Designing a minibinder against a RelE/ParE family toxin

The target was a type II toxin-antitoxin system RelE/ParE family toxin from the Terrabacteria group.

Target sequence: MYEIEFYDLEYGSTPVKEFLDALDPKMKAKTLRTIDLLEQNGPRLRLPYSGSLGNGLFELRVRQGSDITRVLYFFFIGKKVVLTNGFTKKTQKTPPAMMELARRYKADYERRFGR

Starting binder: ESNLERFEREYGEEYADWPPVTKEEAENYLRDIYSTMRNQGYSPEEILAFFEENAREMFSDEELRRMVREFEREFERRLRQ

All structures and outcomes here were computed rather than measured, and real binding may differ.

1. The binder mutation F7L/D32S/E53A was predicted to compromise affinity for the target. In the starting design, the first parent, Phe7 lay against target Leu37 and Tyr49, Asp32 hydrogen-bonded to target Ser52 and the Gly54 backbone, and Glu53 formed a salt bridge with target Arg44. The mutant could not be placed reliably, and no single swap could be blamed.

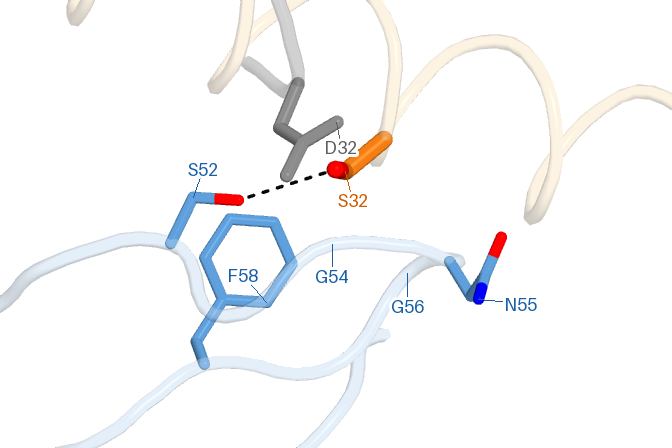
The binder's D32S swap near target Ser52, Gly54 and Phe58, with the old side chain gray, the new one orange and target residues blue. Here and below, any dashes link polar atoms that lie close in one sampled model; a bond that most other predictions lack is treated as absent in the text.

2. For L4A/D32S, the model expected binding to fall. Binder Leu4 had touched target Tyr49, and both swaps shortened side chains that reached the target. Lost reach was a plausible cause, but the model settled on no clear binding arrangement to confirm it.

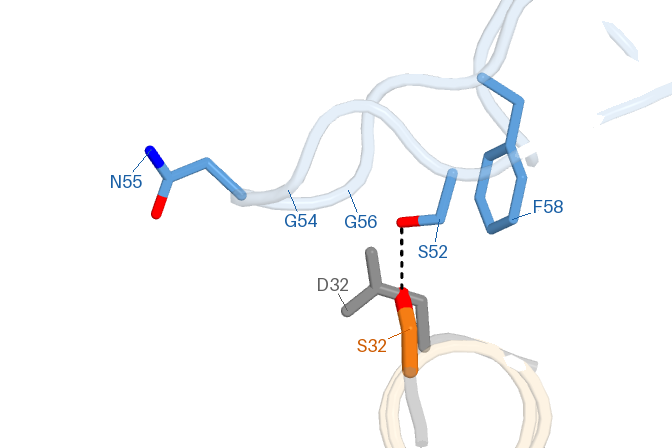
D32S beside target Ser52, Gly54 and Phe58.

3. There was reason to expect that D32Q made binding weaker. The mutant's position was uncertain, but this lone swap showed that binder residue 32 mattered. Glutamine is longer than aspartate and uncharged, so it may have been a poorer partner for target Ser52 and the Gly54 backbone.

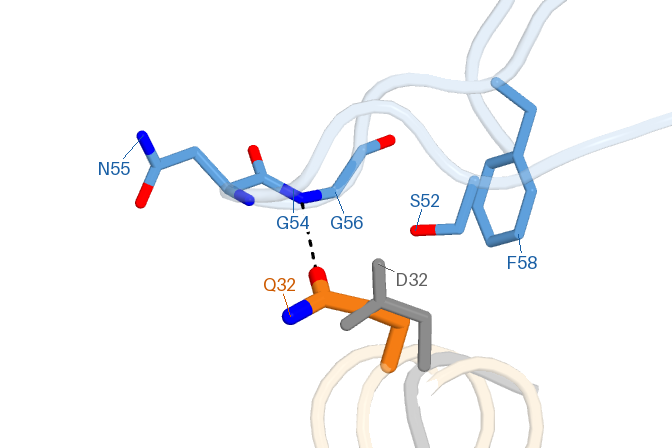
D32Q with target Ser52, Gly54 and Phe58.

4. The N3Q/E25I/T36L mutation lowered predicted affinity. In the parent, Asn3 hydrogen-bonded to target Gln40, Glu25 paired with target Arg61, and Thr36 rested on target Phe75. With three sites changed and no trustworthy complex, the cause stayed unresolved.

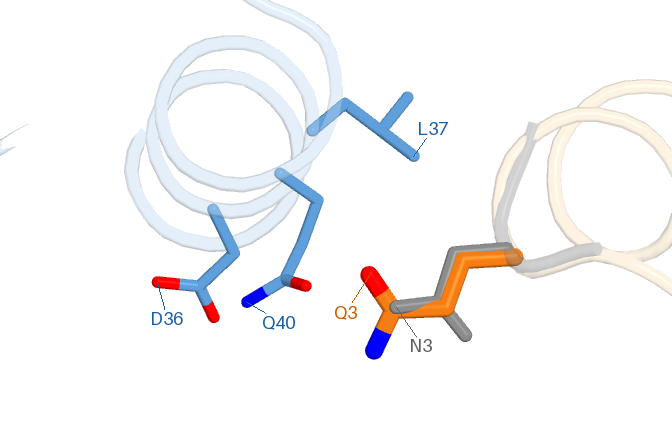
N3Q near target Asp36, Leu37 and Gln40.

5. For F7D, binding was expected to drop. The model could not dock this mutant convincingly. Binder Phe7 had covered target Leu37 and Tyr49, and a short, charged side chain probably suited that surface poorly, since burying a carboxylate strips away its water.

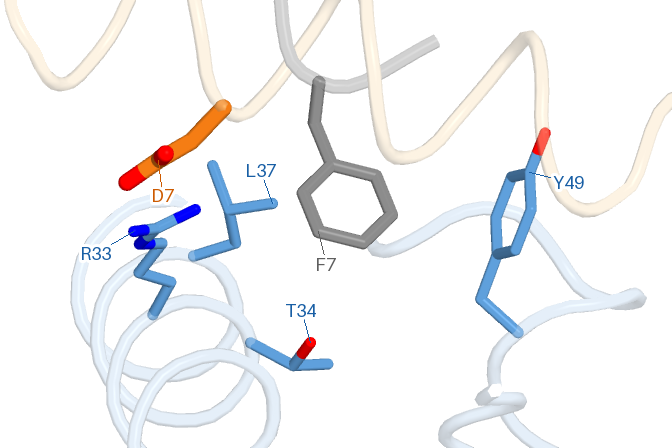
F7D among target Arg33, Thr34, Leu37 and Tyr49.

6. There was reason to expect that D17W/W18E/Q40V made binding neither stronger nor weaker. Binder Trp17 lay against target Arg63, replacing a salt bridge. Binder Glu18 gave up tryptophan's broad packing but met target Pro48 and paired with target Arg70, while Val40 lacked the hydrogen bond to target Tyr2. Gains and losses may have cancelled, and the parent was retained.

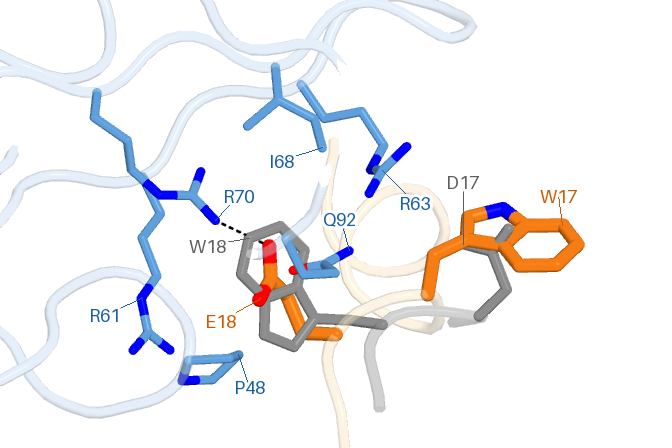
W18E and D17W with target Pro48, Arg61, Arg63 and Arg70.

7. The F7L/Y29F mutation was predicted to reduce affinity. Binder Tyr29 had nestled among target residues including Leu47, Gly51 and Phe58, hydrogen-bonding to target Ser50 and the Leu45 backbone. Removing its hydroxyl could have been costly, but binder Phe7 changed too, and no dependable structure emerged.

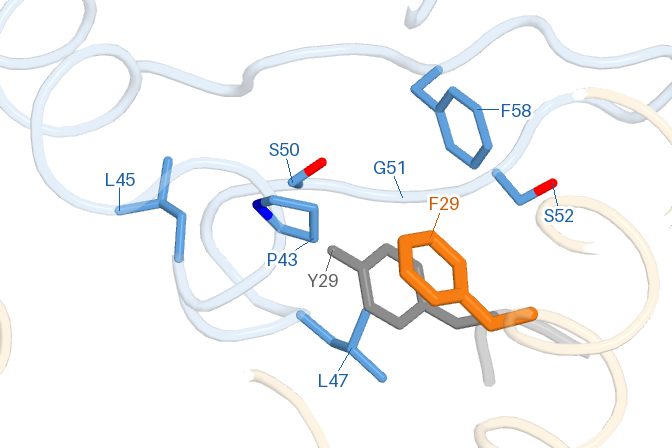
Y29F surrounded by target Leu45, Leu47, Ser50 and Phe58.

8. For E10S/A26V/Q40I, the model expected binding to hold. The binder lost Glu10's salt bridge to target Arg33 and Gln40's hydrogen bond to target Tyr2, while residue 26 still only grazed target Leu47. Either those links were dispensable or new contacts, such as binder Phe7 with target Thr34, compensated. The swaps were not kept.

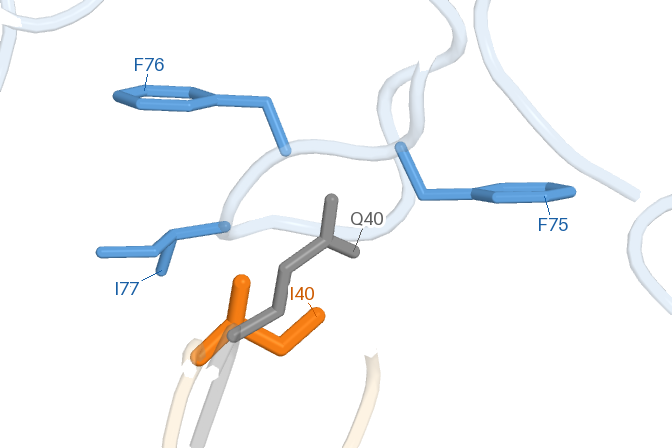
Q40I near target Phe75, Phe76 and Ile77, with the old binder laid onto the new pose.

9. F7L/Y15F/T36S was expected to make binding weaker. Binder Tyr15 had hydrogen-bonded to the backbone of target Arg61 and Arg63, and phenylalanine lacks its hydroxyl. However, the mutant's placement was unreliable, and F7L had now appeared in three unfavorable combinations, making it a suspect as well.

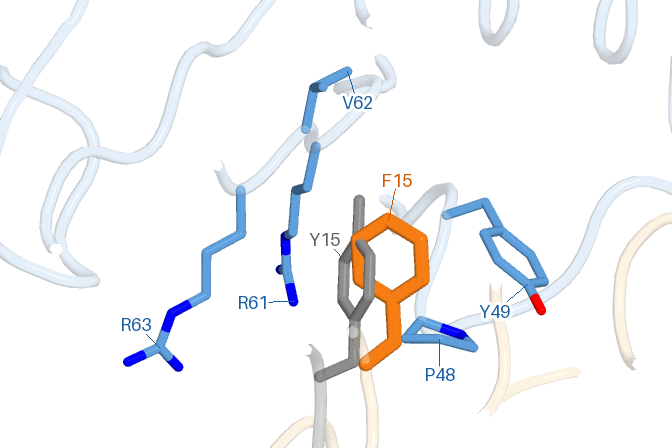
Y15F beside target Pro48, Tyr49, Arg61 and Arg63.

10. The D17Y mutation compromised modelled affinity. It removed the acid that paired with target Arg63, and no credible complex resulted. Tryptophan had been tolerated here in mutant 6, perhaps because the accompanying W18E supplied another negative charge next door.

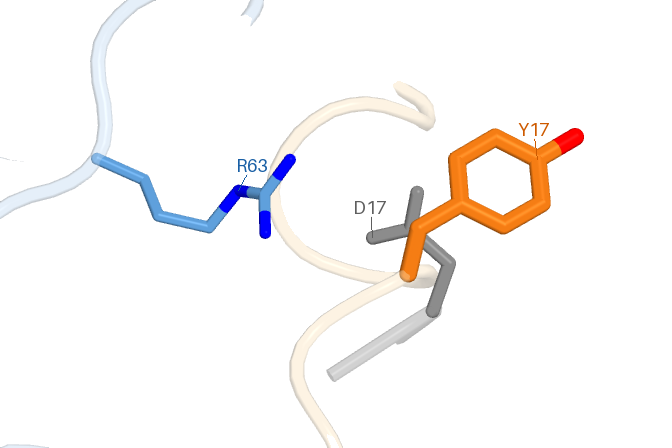
D17Y near target Arg63, with the mutant laid onto the parent's pose.

11. For L4M/I33T/F50A, the model expected binding to rise. Binder Leu4 had reached only target Tyr49, whereas the longer, flexible methionine also met target Leu37, Leu45 and Arg46. Binder Thr33 kept target Pro43 but lost Phe58. Binder Ala50 largely let go of target Arg44, whose backbone gained a hydrogen bond with binder Asn54. Methionine's wider packing was an attractive explanation, though no mutant isolated it. All three swaps entered the new parent.

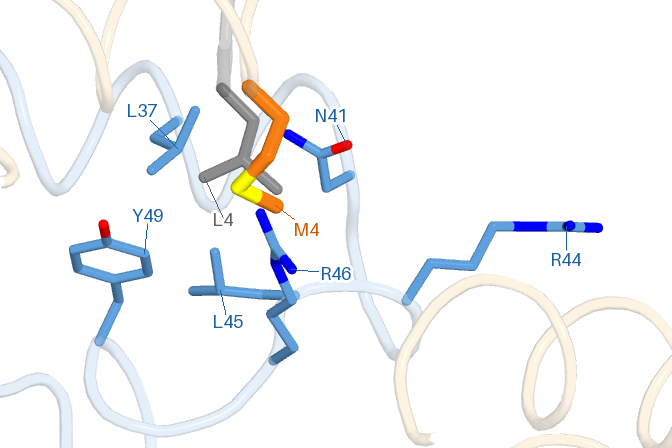
L4M among target Leu37, Leu45, Arg46 and Tyr49.

12. There was reason to expect that M37Y weakened binding. Binder Met37 had contacted target Pro43 and Arg44, but tyrosine kept only Pro43. The hydrogen bonds from binder Asn54 and Gln40 to the target backbone also disappeared, suggesting that the rigid ring disturbed its surroundings. Met37 stayed.

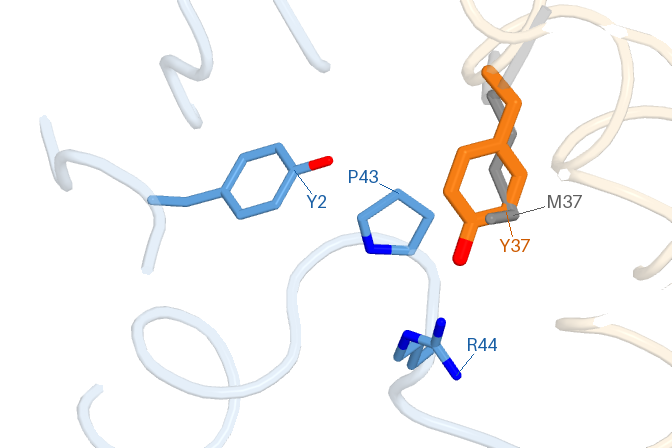
M37Y with target Tyr2, Pro43 and Arg44.

13. The E14D mutation was predicted to boost affinity, and it was carried forward. The shorter acid preserved the salt bridge to target Lys30, possibly with less flexibility to surrender on binding. Target Arg33 gained packing from binder Phe7 but lost polar links to binder Glu10 and Tyr11 and came near the like charge of binder Arg6. These contacts did not clearly explain the gain.

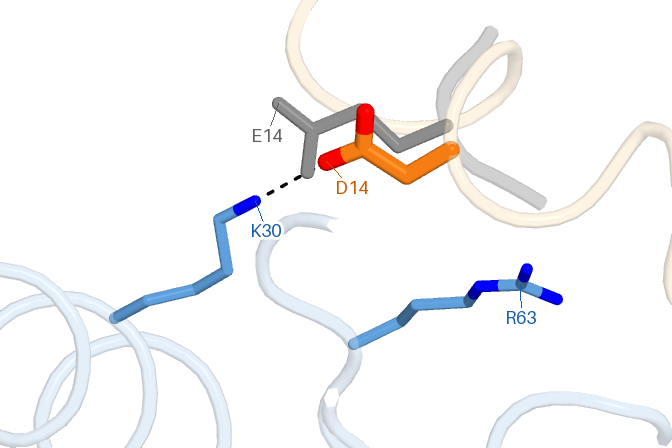
E14D near target Lys30 and Arg63.

14. For W18L, the model expected binding to decline. Binder Trp18 had spread across target Pro48, Arg61 and Ile68, whereas leucine merely brushed the surface. It offered neither a broad ring nor a charge to attract the nearby target arginines, which probably explained the loss.

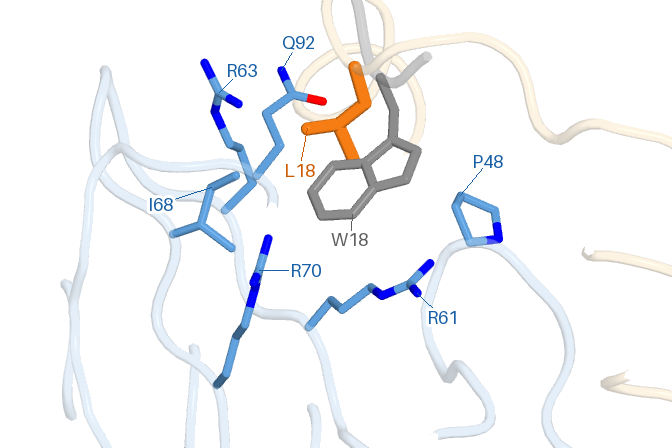
W18L with target Pro48, Arg61, Arg63 and Ile68.

15. There was reason to expect that E8N/D32P made binding far weaker. Binder Asn8 still engaged target Tyr49 but lacked the salt bridge to target Arg46. Binder Pro32 touched only target Phe58, forfeiting the hydrogen bonds to target Ser52 and Gly54. Proline may also have strained the binder's second helix, although the two swaps' effects could not be separated.

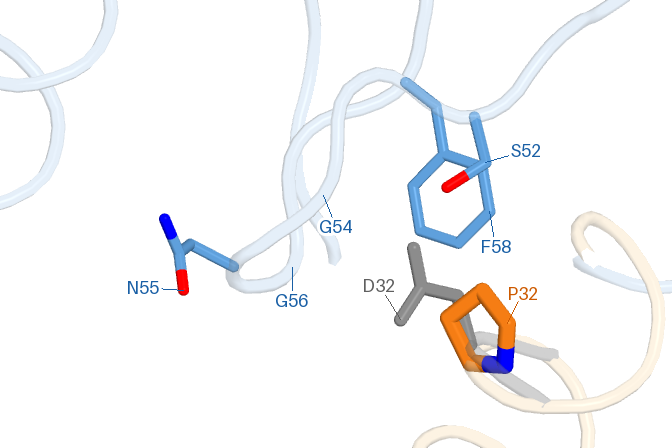
D32P beside target Ser52, Gly54 and Phe58.

16. The T36I mutation raised predicted affinity and joined the parent. Binder Thr36 had touched only target Phe75, while isoleucine also reached target Pro43 and Phe58. It retains threonine's branched shape but replaces the hydroxyl with an ethyl group, which likely suited this nonpolar patch. The gain came even though binder Asp32 lost contact with target Gly54.

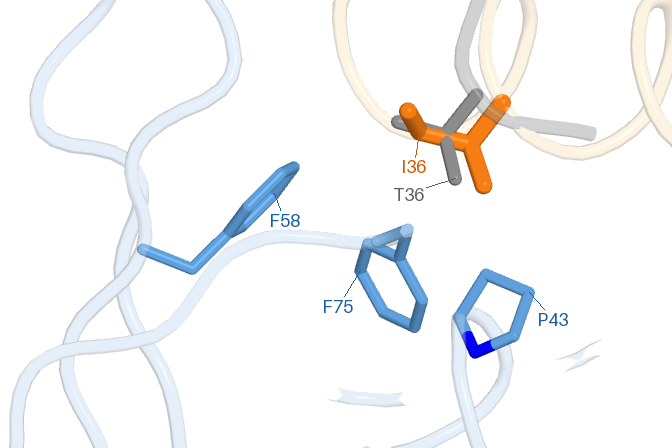
T36I with target Pro43, Phe58 and Phe75.

17. For D17A, binding was expected to fall. Alanine could not maintain the salt bridge to target Arg63, and binder Tyr15 also lost its packing against that arginine. Like D17Y, this suggested that the binder loop benefited from negative charge, and Asp17 stayed.

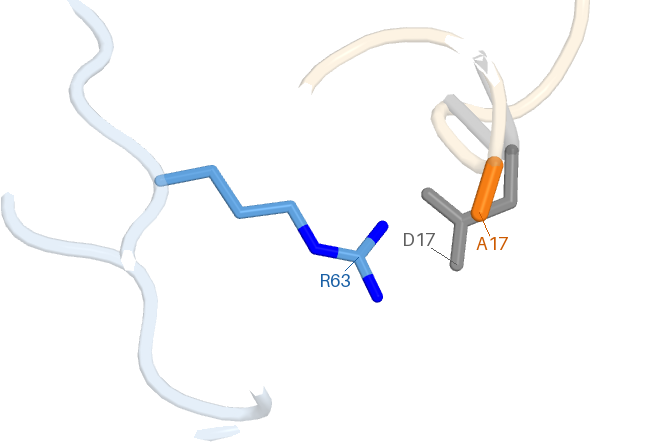
D17A beside target Arg63.

18. There was reason to expect that W18E/E53K made binding stronger, and both swaps were kept. Binder Glu18 exchanged tryptophan's broad packing for salt bridges to target Arg63 and Arg70. Binder residue 53 went from skimming target Arg46 to having no lasting contact, while binder Tyr42 gained a hydrogen bond to target Lys79. Unlike mutant 6, this one retained Asp17, so a more acidic loop may have helped, but E53K could also have contributed.

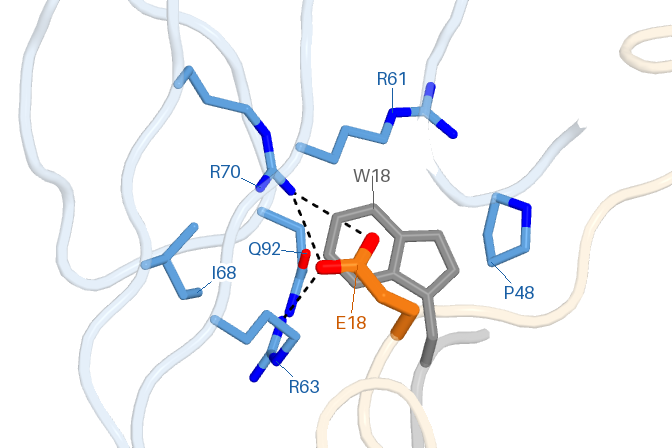
W18E among target Arg61, Arg63, Ile68 and Arg70.

Mutant 18 was the best design overall, carrying L4M/E14D/W18E/I33T/T36I/F50A/E53K. Its interface was modelled with confidence, and it was predicted to bind far better than the starting design.

Final binder: ESNMERFEREYGEDYADEPPVTKEEAENYLRDTYSIMRNQGYSPEEILAAFEKNAREMFSDEELRRMVREFEREFERRLRQ

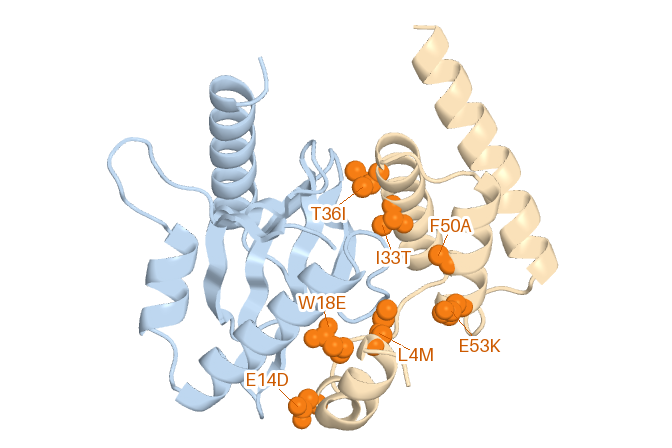
The whole final complex, with the target pale blue, the binder pale orange and side chains that differ from the start as orange spheres.

The predictions favored nonpolar side chains over two target patches. In the binder's first helix, Met4 and Phe7 covered the region around target Leu37, Leu45 and Tyr49. In the second, Ile36 met target Pro43, Phe58 and Phe75, with flexible Met37 alongside. Binder Tyr15 and Tyr29 combined ring packing with hydrogen bonds to the target backbone, although neither was changed alone.

Around those patches, the predictions favored acids on the binder: Asp14 facing target Lys30, Asp32 bonded to target Ser52, and negative charge at positions 17 and 18 near target Arg63 and Arg70. Binder Glu8, paired with target Arg46, may belong in this group, whereas binder positions 10 and 40 seemed more forgiving. The swaps to avoid were aspartate at 7, leucine at 18, tyrosine at 37, removal of the acid at 17 without a replacement nearby, and every substitute tried for Asp32.